# Minibinder design against a Methanocella cofactor biosynthesis domain protein

The target is a dinitrogenase iron-molybdenum cofactor biosynthesis domain-containing protein from Methanocella, or possibly one domain of it.

Target sequence: MKICVPMKSTMVHNHFGKASEFMLLMVEESKVVSRETIKNPGREKGAVLELMPAHGVTHVISGGMGERVKGIMRERNIVVVTGALGSIDNAVERFLKGELKPVEAPCCGENLCGKK

Starting minibinder, 67 residues: HFNFRTAAALSYVLINFIDELDYDDGTPRAYEFADRFDPVHEKLMDGQFDEAAREFQALYDEYEAAQ

Modelled complex:
């Protein structure tokens, strides 16, 4: 499993495609075994989106991501988790424990706003 | 004035609009406006809700008028 996290310093970035850098976390047996930082190549011709399969990314954890980009990730079999806040390490730890769920629908785009 | 739900709703709208400009439209003009909307989203996420809302409206009006 390789997790990509858009970075705002040590924190999860609130908007996937606008982060200047991404942290790639290699996970084996539910443990982070390595980390690397890669630069965002930009949006032109979908370069940032092509970066994900080129690096073998299987999962993205972000604060936010638009529905267009989520659709592209789905086509590439990349699992997306949004609504992640706080430090990258904490967000990844919570994900690996099953405490973060893929967002099926944005709260404000559904009639089910009222859970939190 | 703004609460977490209102800020989250605006953030969702703004993220979707920026991503459509970057990944659906993709023209030089769309890229220019996506780059101009991004700091508005940052202000929103930093808790500057009223300023972000005003700047979003002004920038959106400019985007629509320049069609």

The site spans loops and helices of the target. It includes a polar loop from H13 to H15, a glycine-rich stretch from G64 to G66, hydrophobic V48, L49, V69 and I72, and basic K8, K18, R43 and R68. The binder meets it with its first two helices.

All structures and outcomes here are computed predictions, with nothing measured in a lab. Each candidate makes substitutions in the working design, the best binder so far.

Candidate 1. Y to R at position 12 with E to T at position 32 is strongly disfavored by the calculation. In helix 1, binder Y12 grazes target E67 and P106, whereas the arginine brushes target C108 and G109. Position 32, in helix 2, has no lasting contact in either form. The binder shifts on the target, and the salt bridge to target K18 passes from binder D22 to D38. Neither substitution can be blamed separately.

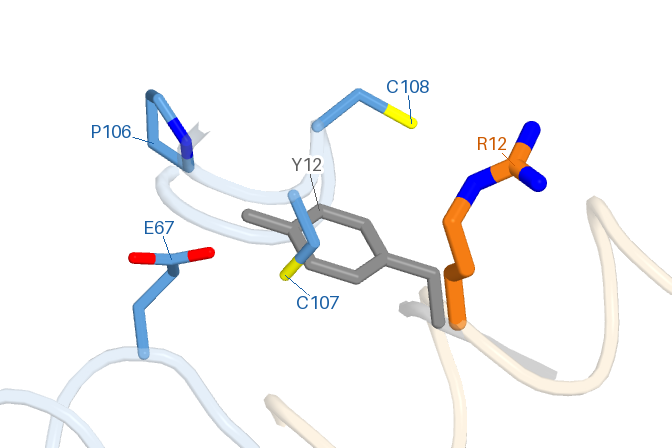
Y to R at position 12 near target E67, P106, C107 and C108, with the old side chain gray, the new one orange and target residues blue. Each close-up shows one of several predicted models, with close polar atoms joined by dashes; some don't hold up in repeat predictions, and the text doesn't count them.

Candidate 2. A to E at position 9 leaves predicted binding about the same. Neither side chain at this helix 1 position holds a contact with the target, which may explain the tolerance, although binder Y31 loses its backbone hydrogen bond to target R43. The starting sequence remains the working design.

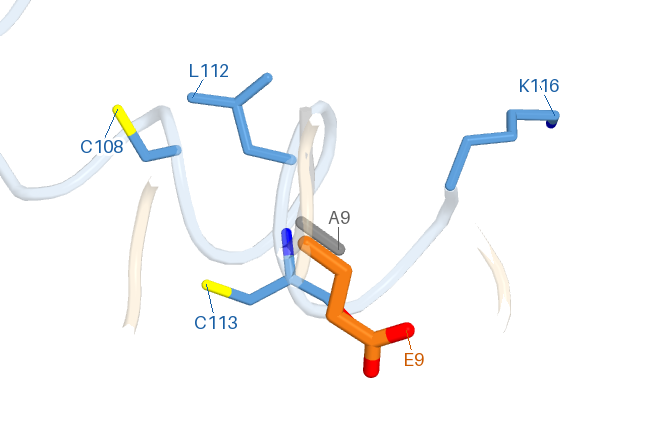
A to E at position 9, with target C108, L112, C113 and K116.

Candidate 3. With D to F at position 24, predicted binding is essentially unchanged. Late in helix 1, the aspartate's salt bridge to target R68 gives way to a ring resting against target R68, V69 and I72. Binder Y23 gains a hydrogen bond to the backbone of target G17 but leaves target L49. The gains may simply offset the losses, and the candidate is not kept.

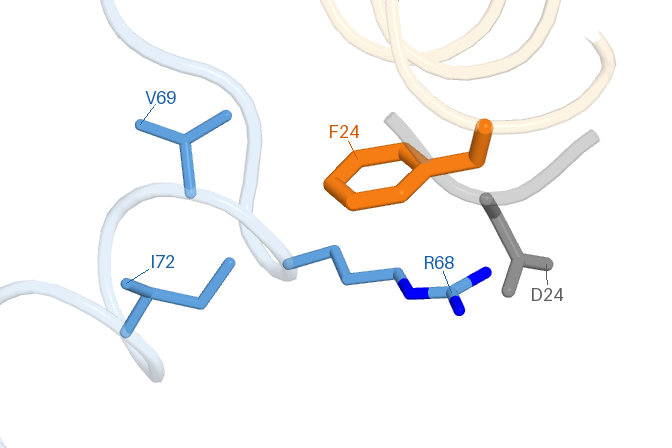
D to F at position 24, beside target R68, V69 and I72.

Candidate 4. N to H at position 16 is predicted to impair binding severely. The asparagine, in helix 1, hydrogen bonds to the backbone of target E67. With histidine the binder cannot be placed reliably, so there are no new contacts to interpret. A larger ring may fit poorly so close to the target's main chain.

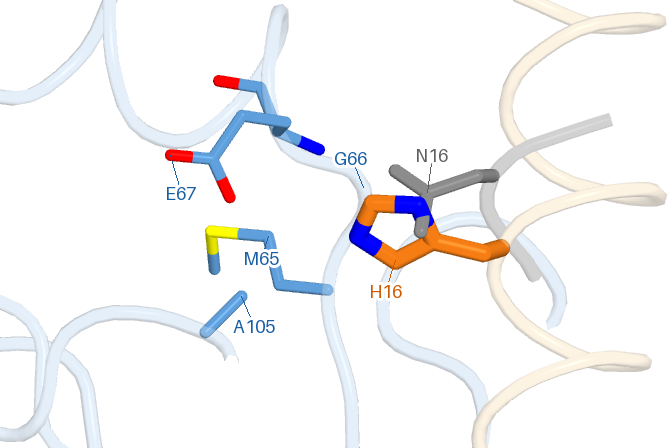
N to H at position 16, with target M65, G66, E67 and A105.

Candidate 5. After A to S at position 9, predicted binding is weaker. Neither residue engages the target steadily, so contacts do not explain this. Serine suits helices less well than alanine or the tolerated glutamate, and may loosen helix 1.

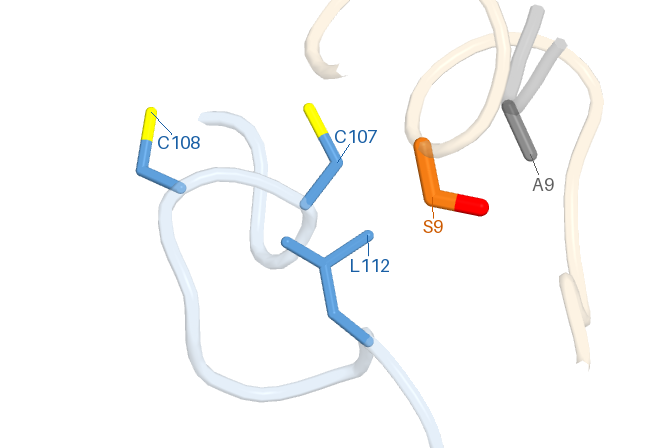
A to S at position 9, with target C107, C108 and L112.

Candidate 6. A to E at position 9 with G to Q at position 26 is predicted to improve binding. Neither original residue has a lasting contact. Now binder E9 skims target P106, while Q26, in the loop after helix 1, lightly meets target R43, K45 and G46. Since the glutamate alone was neutral, the glutamine probably matters, either by itself or in combination. Both enter the working design.

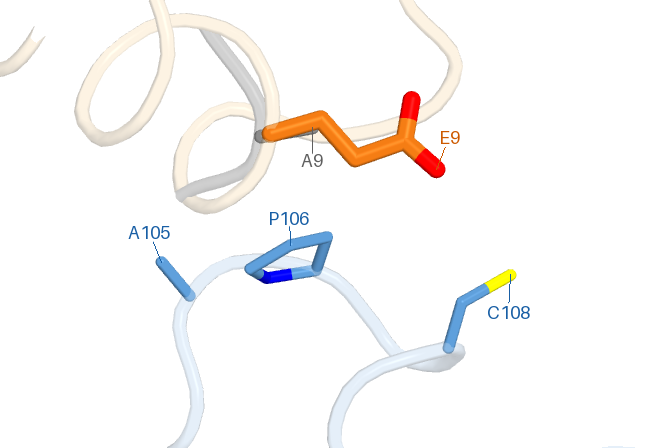
A to E at position 9, with target A105, P106 and C108.

Candidate 7. The calculation disfavors A to I at position 8 with Y to M at position 31. Position 8, in helix 1, loses a faint contact with target A105. In helix 2, methionine preserves the tyrosine's packing and backbone hydrogen bond to target R43. Such similar contacts leave the decline unexplained, and either substitution could be responsible.

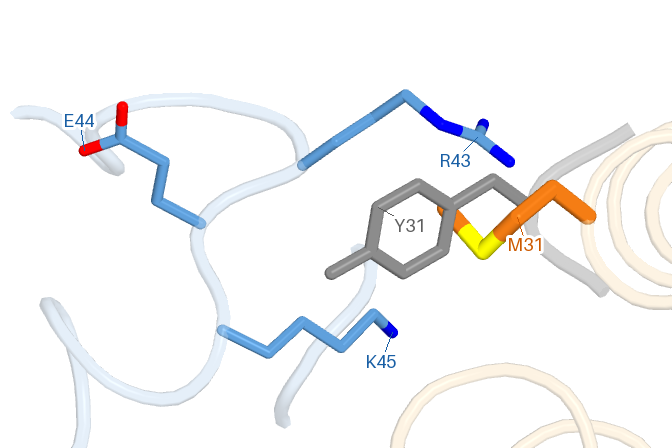
Y to M at position 31, beside target R43, E44 and K45.

Candidate 8. A to G at position 8 with D to F at position 24 makes predicted binding stronger. Glycine gives up the faint contact with target A105, and phenylalanine again trades a salt bridge for packing against target R68, V69 and I72. This time binder E20 takes over the bridge to R68. Binder N16 also settles against target G66, while binder Y23 bonds to the backbone of target G17 and leaves V69. Covering the hydrophobic patch while keeping the arginine paired may explain the gain. However, F24 alone was neutral in the starting design and G8 is untested alone, so neither earns sole credit. Both are carried forward.

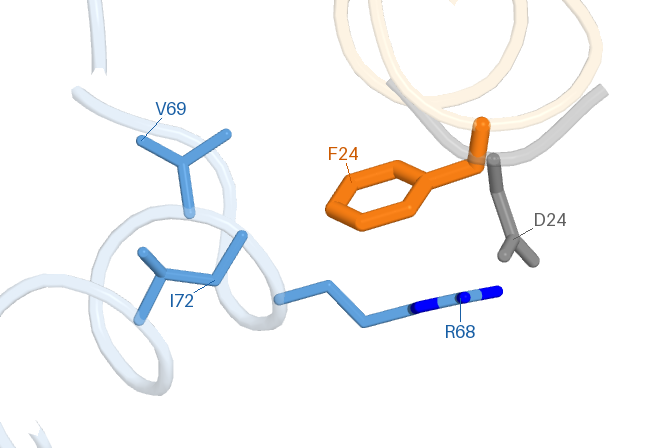
D to F at position 24, with target R68, V69 and I72.

Candidate 9. I to V at position 15 is favored by the calculation. Both side chains sit in helix 1 against target H15, G64 and M65, and binder Y23 loses its bond to target G17. The contacts offer no clear cause, but valine keeps the branched shape with one carbon fewer and may fit more comfortably against these loops. V15 joins the working design.

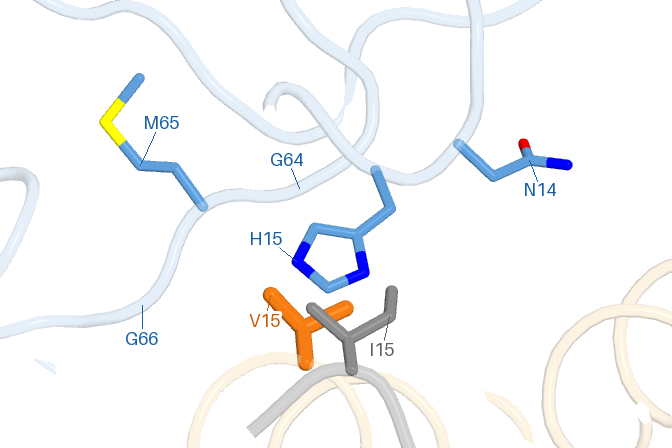
I to V at position 15, among target N14, H15, G64, M65 and G66.

Candidate 10. With V to M at position 15, predicted binding is much weaker. Methionine still meets target H15 and G64 but loses M65. Binder Y12 loses a hydrogen bond to target E67, and binder N16 and D19 no longer lie against target G66. The longer chain may hold helix 1 away from the surface, consistent with the predicted preference for valine, then isoleucine, then methionine.

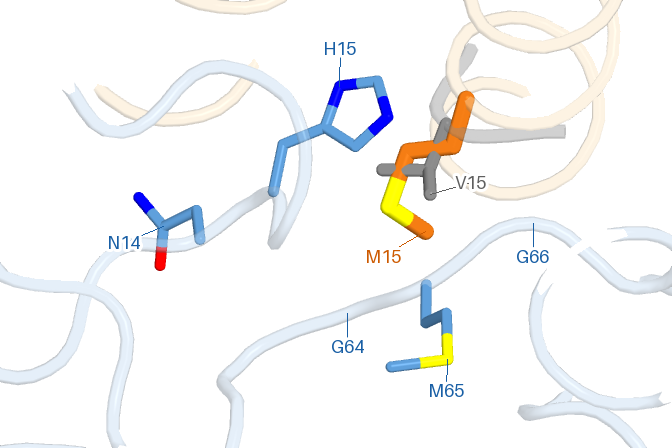
V to M at position 15, among target N14, H15, G64, M65 and G66.

Candidate 11. I to V at position 18 with D to A at position 19 is predicted to impair binding greatly. Both lie in helix 1, and position 18 keeps its contact with target H15. Binder D19 hydrogen bonds to target H15 and the G66 backbone while nestling against both and V69, whereas alanine only grazes them. Losing the carboxylate's bonds is a plausible cause, though the pair is not separated.

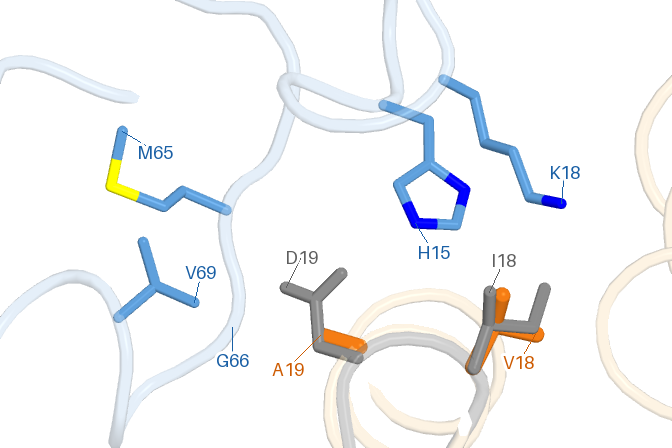
I to V at position 18 and D to A at position 19, with target H15, K18, M65, G66 and V69.

Candidate 12. R to K at position 5 makes no appreciable difference to predicted binding. This loop position keeps its positive charge and has no persistent target contact either way. The working design retains arginine.

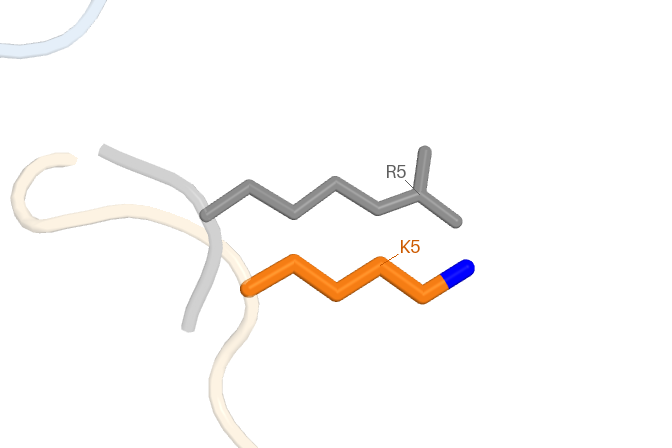
R to K at position 5, with no target residue near enough to draw.

Candidate 13. D to Y at position 38 with H to N at position 41 is disfavored by the calculation. In helix 2, tyrosine keeps the aspartate's contact with target K18 and adds packing and a hydrogen bond to target H13. The histidine rests against target N14, but asparagine only brushes N14 and H15. Binder Y12 also leaves target P106. Lost packing, or lost negative charge near the lysine, may outweigh the new bond.

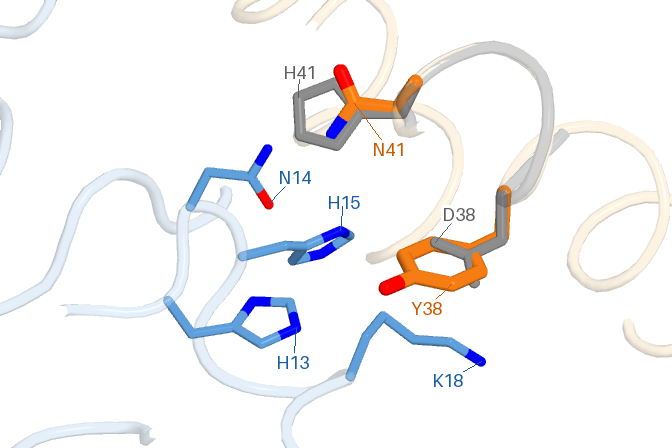
D to Y at position 38 and H to N at position 41, with target H13, N14, H15 and K18.

Candidate 14. For Y to W at position 31 with H to Q at position 41, predicted binding is far weaker. Tryptophan lies against target R43 and E44 as tyrosine does. Glutamine replaces the histidine's packing with hydrogen bonds to target N14 and H15. Other contacts appear too, although binder V15 loses target G64. The contacts do not readily account for so large a decline, and added hydrogen bonds evidently guarantee no predicted gain.

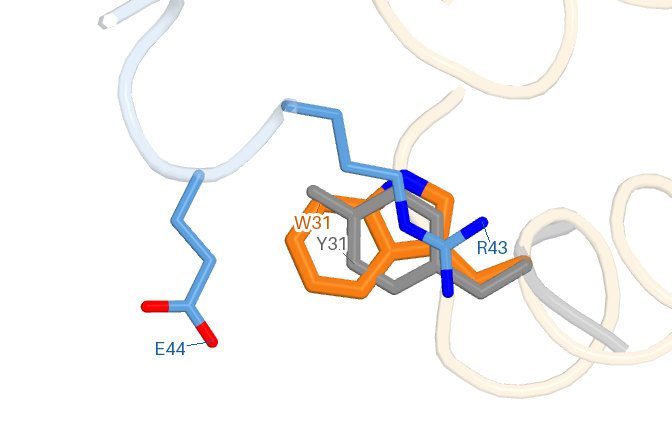
Y to W at position 31, beside target R43 and E44.

Candidate 15. The calculation strongly disfavors F to Q at position 24 with Y to E at position 31. Glutamine hydrogen bonds to target R68 but gives up the ring's contacts with V69 and I72. Glutamate keeps target R43 but loses E44, whose like charge may repel it. Binder D22 and Y23 also stop packing against target R43. Replacing both rings with polar chains probably sacrifices too much buried surface.

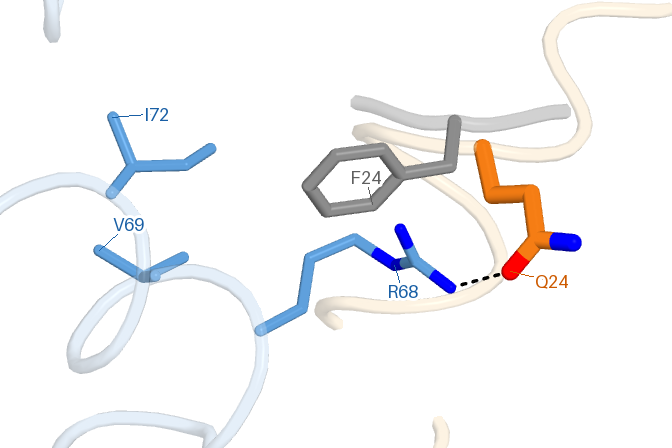
F to Q at position 24, beside target R68, V69 and I72.

Candidate 16. G to N at position 8 with Y to T at position 12 is predicted to impair binding. Asparagine makes glancing contact with target V103 and E104, where glycine has none. Binder Y12 hydrogen bonds to target E67 and lies against E67 and P106, and threonine keeps none of this. It is probably too short to reach, though the asparagine may contribute to the decline.

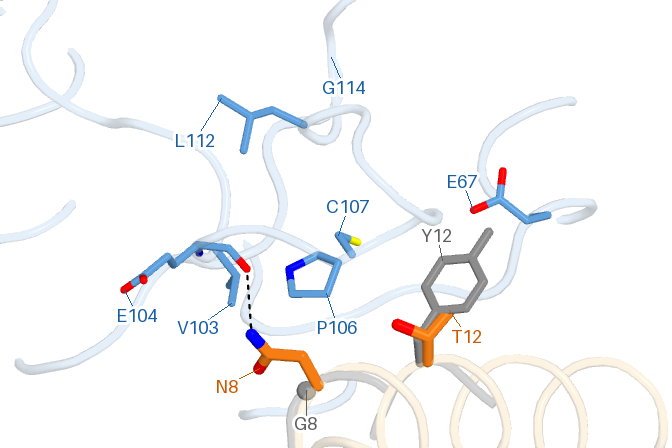
G to N at position 8 and Y to T at position 12, with target residues including E67, V103, E104 and P106.

The best design overall is candidate 9, with predicted binding far stronger than at the start and a confidently modelled interface. It carries G8, E9, V15, F24 and Q26.

Final sequence: HFNFRTAGELSYVLVNFIDELDYFDQTPRAYEFADRFDPVHEKLMDGQFDEAAREFQALYDEYEAAQ

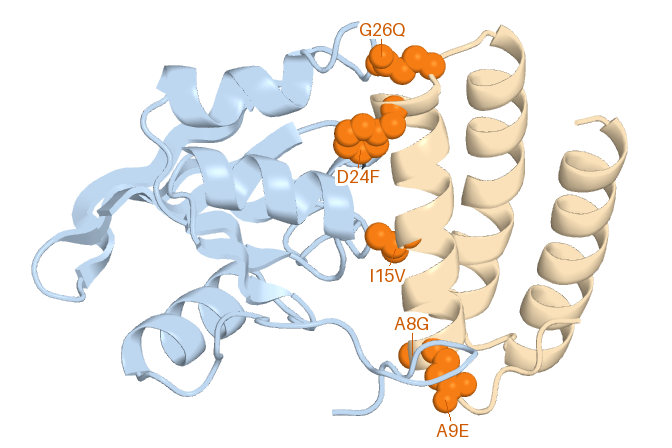
The final complex, with the target pale blue, the binder pale orange and side chains that differ from the start as orange spheres.

The predictions favor a binder whose first helix fits closely against target H15 and the stretch from G64 to E67. On the binder, this means a compact valine at 15, asparagine at 16 and aspartate at 19 for hydrogen bonds to the target backbone, and tyrosine at 12 to reach target E67. Aromatic binder residues Y23 and F24 cover the hydrophobic patch, and Q26 bonds to the backbone of target R43.

Around this core, the favored design pairs acids with the target's bases: binder E20 with target R68, binder D22 and D35 with target K18 and R43, and binder E42 with target K8. It also keeps its own Y31 and H41 for packing, although these were only changed alongside other positions.

The predictions argue against methionine at 15, histidine at 16 and serine at 9. With less certainty about the individual cause, they also disfavor removing the carboxylate at 19 or replacing the rings at 12, 24 and 31 with polar chains.